A surface rich in carboxylates is awkward to bind, because covering it strips water from charged groups that then need new partners. On the phosphocarrier protein HPr from Clostridia, the site considered here mixed such acids with exposed strand backbone and a few hydrophobic side chains. The binder was a nanobody, numbered sequentially rather than by an antibody scheme. All structures and binding outcomes came from computation, not measurement.

Target sequence: MKNLEIELTNETGLHARPASLFIREASKYTSDIVVVKDGTEYNGKSIMGILSMGATKGDKLNIKIDGSDEEEAYEGLKNLFENEIK

Starting nanobody: QVQLVESGGGVVQPGRSLRLSCAASGSISSLNRMGWYRQAPGKQRELVASINVADGAANYADSVKGRFTISRDNSKNTMYLQMNSLKPEDTAVYYCYARAIDPDAPGGAIFVRYWGQGTQVTVSS

Predicted starting complex, target first:
């Protein structure tokens, strides 16, 4: 199991385009991707999951990644947040 | 709704083995993870082992690695925990759990956990 901790620094947080980028990346993997915000476990492979958690600039997310491809998923999502979501 | 029924608990001497079973029924098509937690008297419930339903990848607590094996029979929706080389420290109530899509959440947005009733494992001489 891998845990990716992210603080959102972009102006829009996980709205429209960032949310679709997240789902496109997360859907590449068979690993479970669970985004924990304020104690709720959101489905990281559901667009409604990402949009409904209401994540905005300054929010901290804990992304739990668990499965046979968890290393690749961890690195892919980390890269997404570092380089593609702005 | 998902129902989980454990079996296989009992009293055994140190060094012996037990196999726990967990049968899942109900709305099982949205399961994404199953596993075992245990709770010893006066302790918090702790993860023992879990398995990713999609790819079968397993995780184990450090205290049970090399001694316990989790597996799942997809055709019977039954999960197993083979517990070898049991120690007195393994004495606990063992709970089967499953994580599934919350059926009340639109678009599969949120997970919910389901728990079995628990089965007692006692390891003593």
């Amino acid at each position: 199991m891998k845990n990716l901790e992210i603080e959102l620094t972009n102006e829009t947080g996980l709205h429209a385009r960032p949310a679709s980028l997240f789902i496109r990346e997360a859907s590449k993997y068979t690993s479970d991707i669970v985004v924990v915000k304020d104690g709720t476990e959101y489905n990281g492979k559901s667009i409604m999951g990402i949009l409904s958690m209401g994540a905005t600039k300054g929010d901290k997310l804990n992304i739990k990644i668990d499965g046979s491809d968890e290393e690749e998923a961890y690195e892919g999502l980390k890269n997404l947040f570092e380089n593609e979501i702005k | 709704q998902v129902q989980l029924v454990e079996s296989g608990g009992g009293v055994v001497q140190p060094g012996r083995s037990l196999r726990l079973s967990c049968a899942a029924s109900g709305s099982i098509s949205s399961l994404n993870r199953m596993g075992w937690y245990r709770q010893a008297p006066g302790k918090q419930r702790e993860l023992v082992a879990s398995i990713n339903v999609a790819d079968g990848a397993a995780n184990y607590a450090d205290s049970v690695k090399g001694r316990f094996t989790i597996s799942r029979d997809n055709s019977k929706n039954t999960m197993y925990l083979q517990m070898n080389s049991l120690k007195p420290e393994d004495t606990a109530v063992y709970y089967c759990y499953a994580r599934a899509i919350d059926p009340d959440a639109p678009g599969g947005a949120i997970f919910v956990r389901y728990w079995g009733q628990g089965t007692q494992v006692t390891v003593s001489s």

In the starting model, the binder's CDR1 and CDR2 loops faced the target's D32 and D66, while CDR3 ran alongside target residues E41 to N43. This design served as the current lead until a candidate outranked it.

The first candidate was R33Q/A109L, and its predicted effect on affinity was strongly detrimental. In CDR1, R33 had formed salt bridges with the target's D32 and D66, which neutral glutamine cannot do. In CDR3, A109 had hydrogen-bonded backbone to backbone with target N43 and rested against M48. The candidate could not be placed reliably, so lost charge and added bulk both remained possible causes.

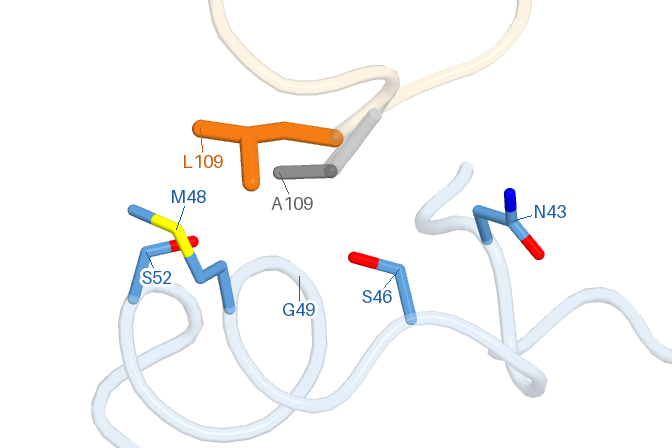
The A109L swap near target N43, S46 and M48, with the old side chain gray, the new one orange and target residues blue. Throughout, dashed lines are the polar contacts of just the one model drawn; the discussion ignores those that don't recur across predictions.

Introducing F111K gave much looser predicted binding. This CDR3 phenylalanine had nestled among the target's V34, E41, Y42 and N43, with its backbone bonded to that of E41. No dependable binding geometry emerged with lysine. Despite the nearby acid, the spot appeared to need a broad nonpolar face, which a flexible, charged chain cannot supply.

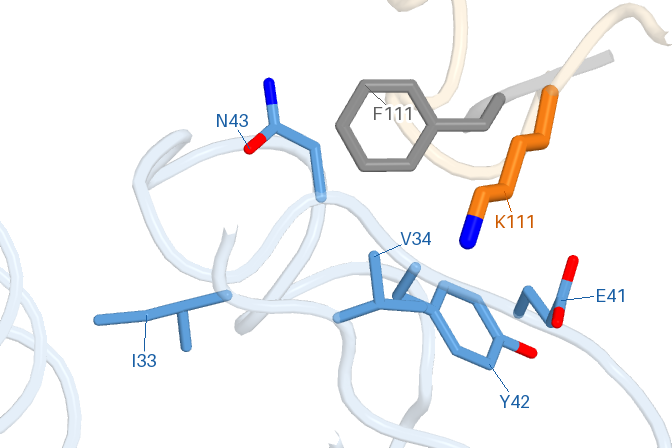
F111K beside target V34, E41, Y42 and N43.

For modelled binding, D55R/G107L/A109S was very harmful. D55 in CDR2 had hydrogen-bonded to target T30 and S68, although it lay near the like-charged D69. In CDR3, the G107 backbone had bonded to target S46, and A109 had touched M48. With the resulting complex uncertain, none of the swaps could be singled out.

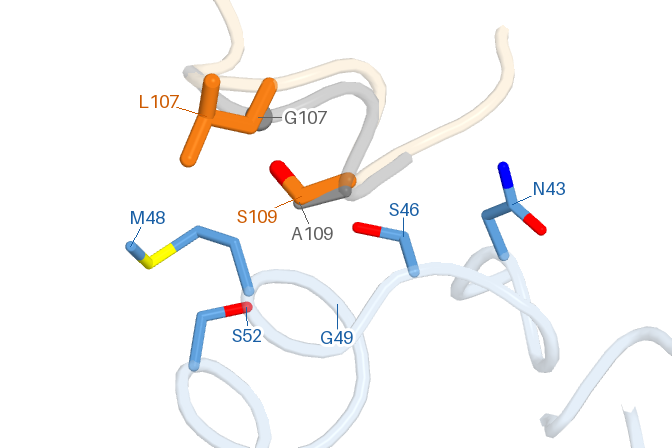
G107L and A109S near target N43, S46 and M48.

With A57L/I101T/P106I swapped in, the nanobody was expected to be a far weaker binder. Leucine 57 in CDR2 lay against target G67 and S68 as alanine had, and CDR3 positions 101 and 106 still only grazed N43 and M48. The losses appeared elsewhere: R33 gave up its bond to the target's D66 backbone, and D55 left T30. The swaps may have disturbed neighbouring contacts while adding nothing themselves.

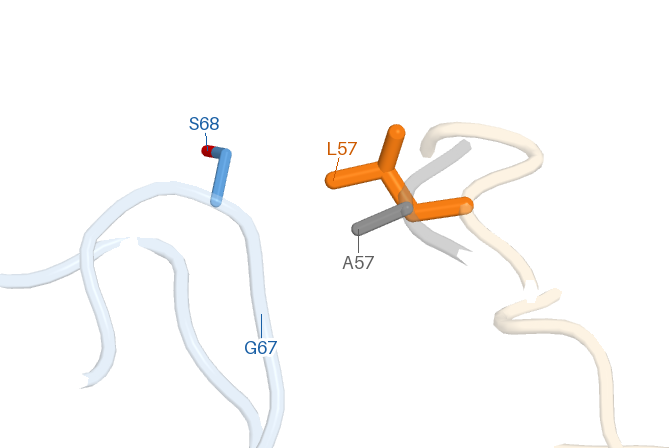
A57L next to target G67 and S68.

Judged against the current lead, R99N conferred greatly diminished predicted binding. The CDR3 arginine had formed a salt bridge with target D32, whereas asparagine merely brushed E41. The binder's R113 also lost its salt bridge to E41, and D55 no longer rested on S68. A short polar side chain seemed a poor fit here, with effects reaching beyond its own position.

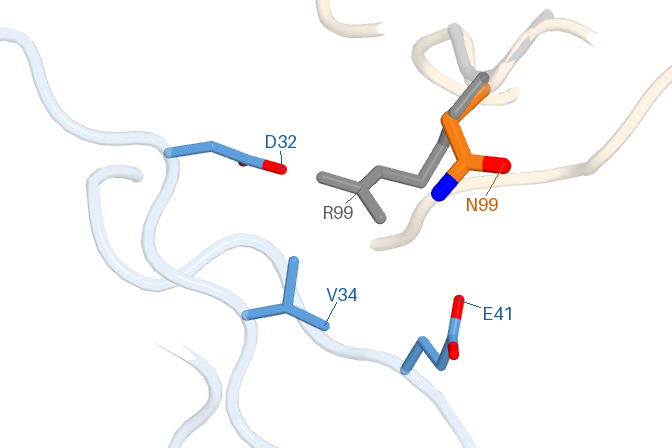
R99N among target D32, V34 and E41.

The candidate with D55R/G108D/R113S was a stronger predicted hit and became the current lead. R55 bonded to the target's T30 backbone, replacing the aspartate's contacts and removing a negative charge from beside D69. D108 kept the backbone bond to target N43 and added a hydrogen bond to S46, while S113 held E41 by a hydrogen bond instead of a salt bridge.

Other contacts shifted too: the binder's S50 reached D66 and N59 settled against G67, while N32 lost its bond to D32 and N52 its bond to the D66 backbone. Relief of repulsion plausibly helped, but the credit belonged to the set.

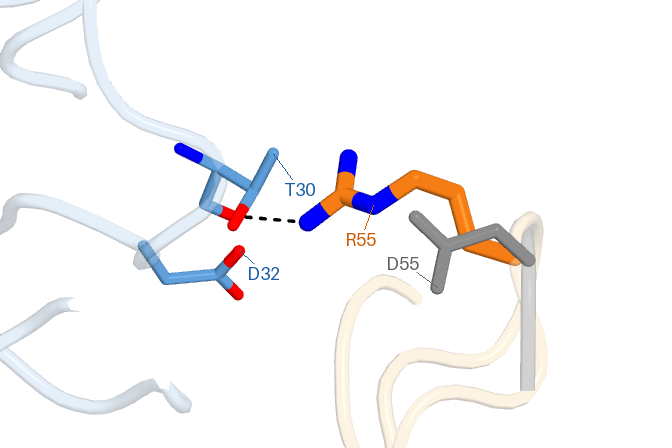
D55R near target T30 and D32, with the old binder laid onto the new pose.

For N32D/D108G/S113Y, the computed effect on affinity was severely detrimental. The binder's N32 had only skirted target D32, and aspartate there made no lasting contact, perhaps because the acids repelled each other. G108 gave up the bond from position 108 to S46, although Y113 both bonded to and leaned on E41. The binder's R33 lost its hold on D66, which new contacts from N59 and G107 apparently did not offset.

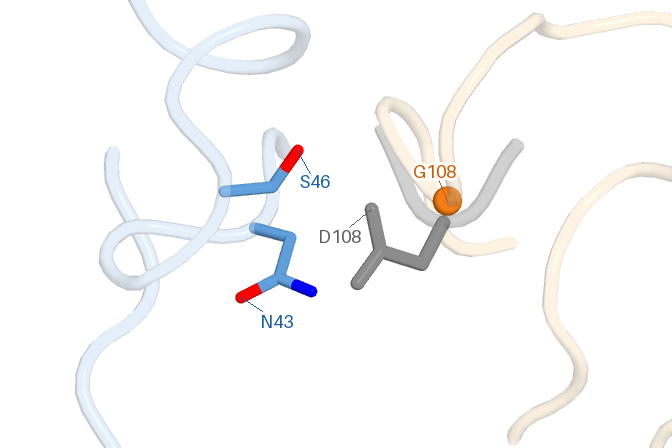
D108G beside target N43 and S46.

When R99K/A109N was introduced, modelled binding became far looser. R99 had paired with target D32 and lain against V34, and A109 had sat by N43 and M48. Lysine preserved the charge, while asparagine put a larger, polar group next to the methionine. Crowding at 109 was a reasonable suspicion, but there was no trustworthy complex in which to check it.

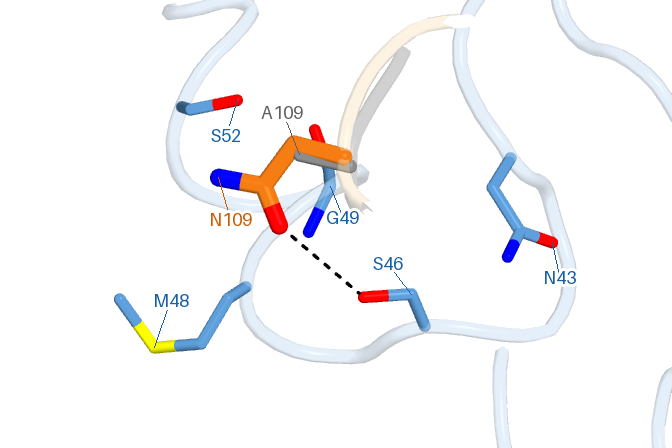
A109N near target N43, S46 and M48.

The CDR2 pair N52R/N59R was very harmful to predicted binding. N52 had bonded to target D32, and N59 to D66 and E70. R59 now formed salt bridges with D32 and D66, while R52 bonded to the T30 backbone but approached the target's positive K45. Meanwhile, the binder's R33 lost its close fit against both aspartates. The added arginines probably competed with it for the same partners.

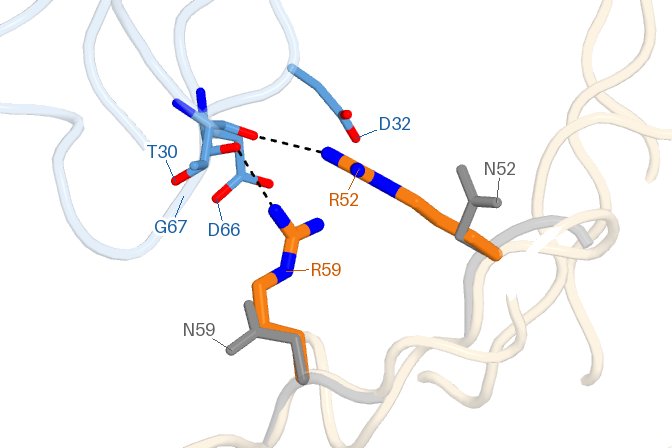
N52R and N59R near target T30, D32, D66 and G67, with the old binder laid onto the new pose.

Swapping in R33G/A109T/S113Q left a much weaker binder in the prediction, with no well-defined position on the target. Glycine removed the side chain that had spanned target D32 and D66, threonine added a branch beside M48, and glutamine lengthened the residue that had bonded to E41. Losing R33 was a plausible cause, though the swaps could not be separated.

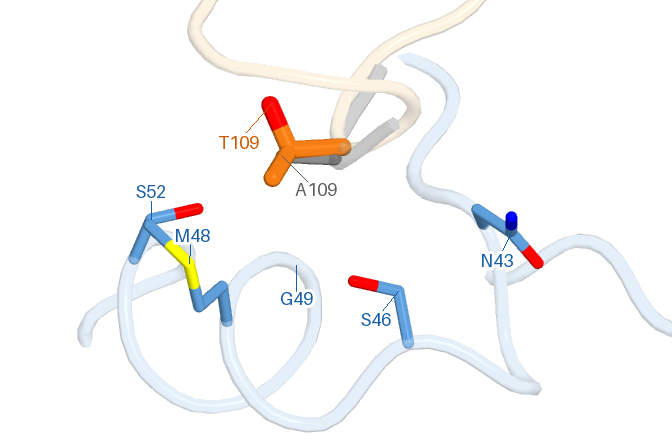
A109T near target N43, S46 and M48.

Relative to the current lead, D108G/I110V sharply diminished computed binding. In CDR3, valine still touched target T40 and Y42 as isoleucine had. Glycine kept the backbone bond to N43 but not the bond to S46, which passed to G107. The binder's N59 also left G67, and S113 released E41. A more flexible loop with less hydrophobic surface may have seated less well.

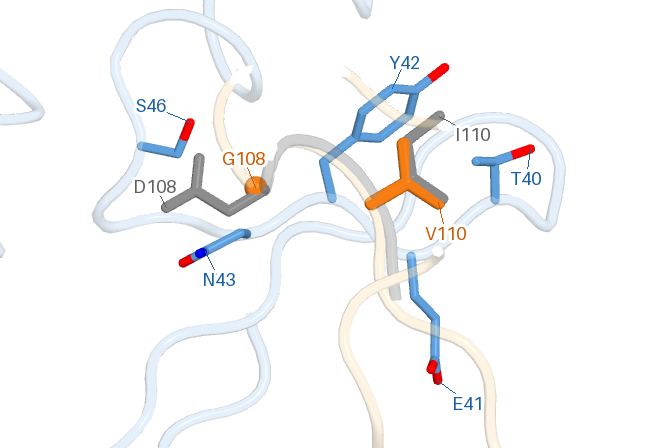
D108G and I110V along target T40 to N43 and S46.

The S50F candidate was a weaker predicted hit than the current lead. This CDR2 serine had hydrogen-bonded to target D66, which phenylalanine could only graze. The binder's R33 and N59 also lost hydrogen bonds to that residue, although D108 gained one to N43. The ring seemed to disrupt the polar network around D66 while offering the carboxylate no partner.

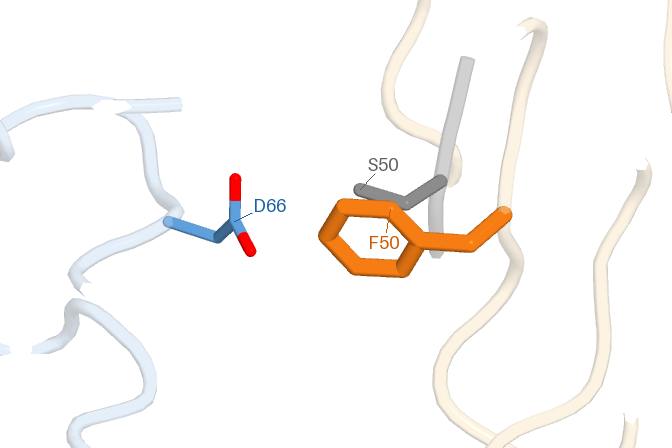
S50F beside target D66.

With R99L/D108N, the expected effect on affinity was beneficial, and these swaps were carried forward. Leucine gave up the salt bridge to target D32 and touched V34 only lightly. N108 kept the backbone bond to N43 but not the bond to S46. Elsewhere, the binder's N32 regained D32 and G107 bonded to S46.

The salt bridge from position 99 was therefore dispensable in this setting, even though R99N had fared badly in the starting design. Leucine may suit the neighbourhood of V34 better than asparagine does, or neutralizing position 108 may have supplied the gain.

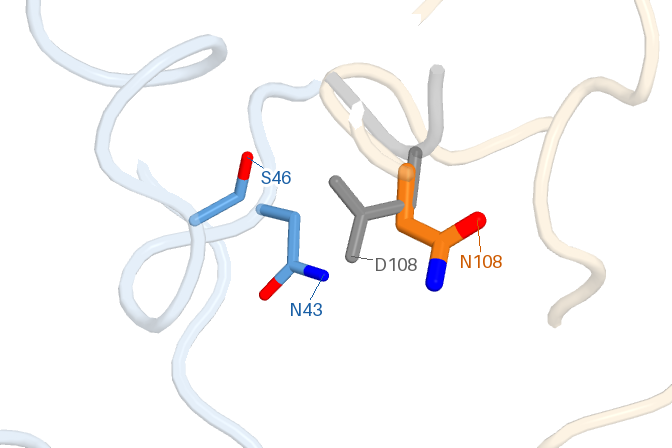
D108N beside target N43 and S46.

Introducing L99R/G107R/V112I loosened predicted binding greatly. R99 recovered its contacts with target D32 and V34, and R107 kept the backbone bond to S46 while reaching M48. However, the binder's N32 let go of D32, and I112 lost the faint contact that valine had made with E41. The extra contacts may not have repaid the cost of confining long, charged side chains.

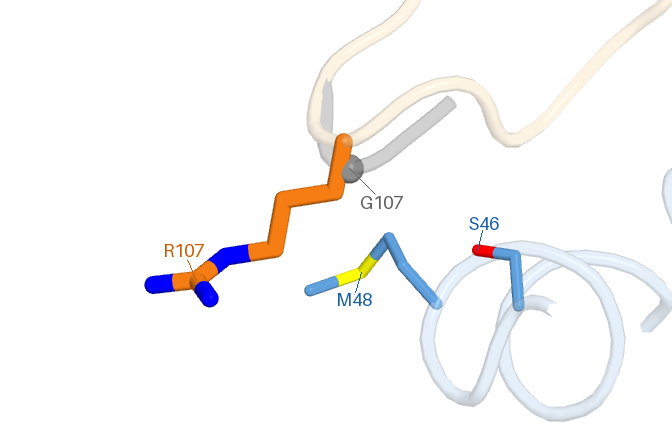
G107R next to target S46 and M48.

On its own, V112I was beneficial for modelled binding, and this candidate became the current lead. Both valine and isoleucine at this CDR3 position lay at the fringe of target E41, so the contacts did not explain the gain. The result did point to the arginines, singly or together, as the trouble in the preceding candidate.

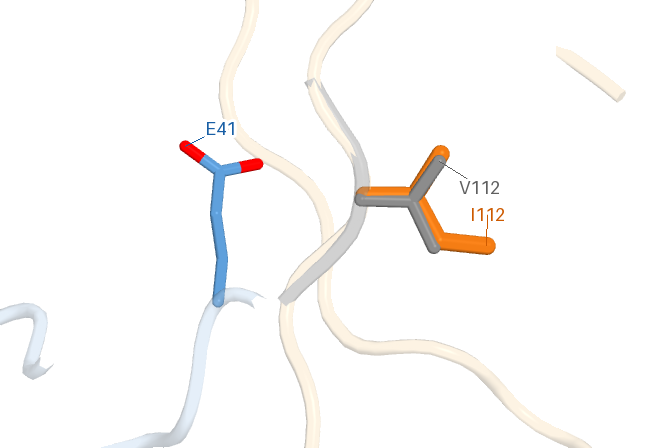
V112I near target E41.

Once P106N/N108V was swapped in, the nanobody was predicted to be a much weaker binder and could not be positioned with confidence. P106 had only brushed target M48, and N108 had bonded to N43 through its backbone. Proline restricts backbone shape, and valine tolerates fewer turn conformations than asparagine, so either swap might have distorted the loop.

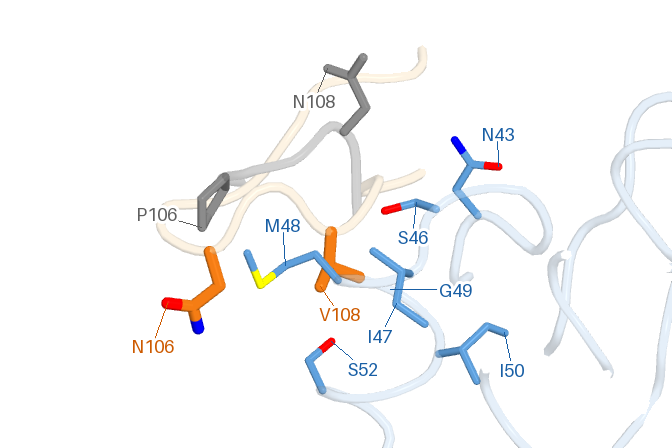
P106N and N108V superposed on the earlier design's pose, near target N43, S46 and M48.

Compared with the current lead, N32G/I110P conferred far poorer computed binding, and no credible complex was found. Glycine removed the amide that had bonded to target D32. Proline replaced the isoleucine lying against Y42 and may also have kinked the segment in which A109 and F111 paired with the target's backbone.

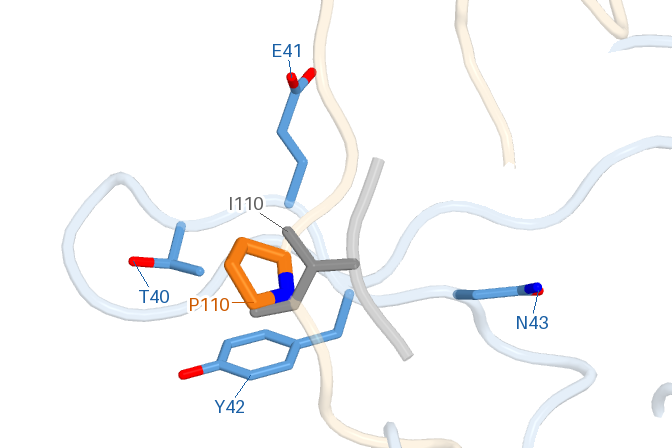
I110P superposed on the earlier design's pose, along target T40 to N43.

The candidate with R33K/I112L was a comparable predicted hit, and the current lead was retained. Lysine kept the salt bridge to target D66 but not the arginine's other contacts, and the binder's N52 replaced N32 in bonding to D32. Leucine 112 stayed as marginal to E41 as isoleucine had been. A positive charge directed at D66 thus seemed to do the essential work of position 33.

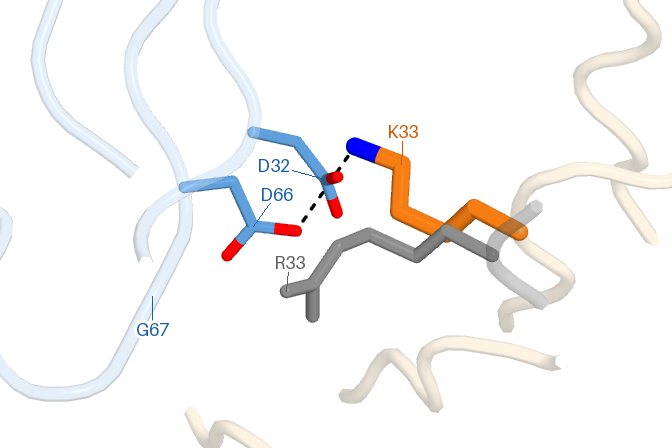
R33K among target D32, D66 and G67.

For N59F/I112F/S113M, the predicted effect on affinity was heavily detrimental. N59 had hydrogen-bonded to target D66 and E70, S113 had bonded to E41, and I112 had hardly met the target. The new side chains could not provide those bonds and may have left the carboxylates covered but unpaired. The modelled complex was too uncertain to confirm this.

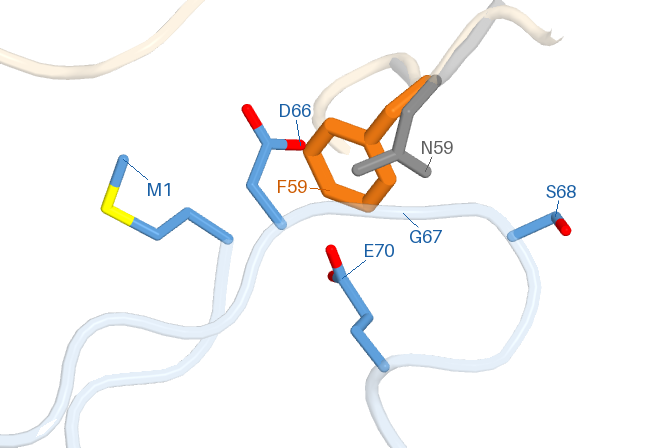
N59F superposed on the earlier design's pose, near target D66, G67 and E70.

The best design overall was the one reached through V112I alone. It differed from the start by D55R/R99L/G108N/V112I/R113S, had a confidently modelled interface and was predicted to bind far better.

Final nanobody: QVQLVESGGGVVQPGRSLRLSCAASGSISSLNRMGWYRQAPGKQRELVASINVARGAANYADSVKGRFTISRDNSKNTMYLQMNSLKPEDTAVYYCYALAIDPDAPGNAIFISYWGQGTQVTVSS

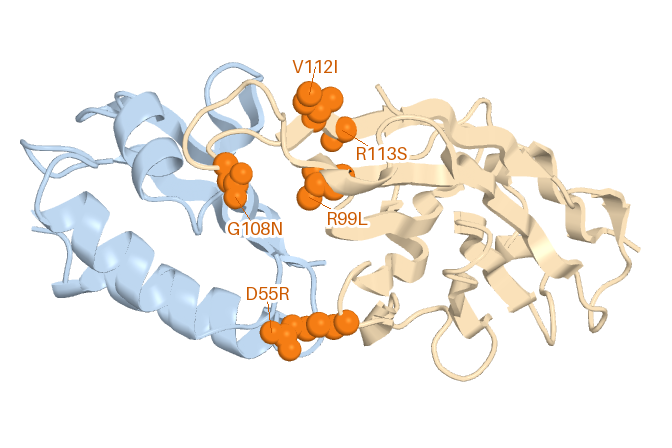
The whole final complex, with the target pale blue, the binder pale orange and side chains that differ from the start as orange spheres.

Taken together, the predictions favored a binder that met the target's acids with a positive charge at position 33, either arginine or lysine, supported by small hydrogen-bonding side chains: N32 for target D32, S50 and N59 for D66, and S113 for E41. They also favored a CDR3 whose backbone bonded to target S46, N43 and E41 through positions 107 to 109 and 111. The best design placed alanine at 109 against M48, isoleucine at 110 against Y42, and phenylalanine at 111 against V34 and Y42, with aliphatic residues at the peripheral positions 99 and 112.

The predictions disfavored aromatic rings in place of the polar partners of D66, a charge in place of F111, and further arginines crowded around R33. Larger residues at 109 and swaps likely to reshape CDR3 also fared badly, although they were tested only in combination. On this acidic surface, a well-placed charge and an intact backbone pairing appeared to matter more than additional salt bridges.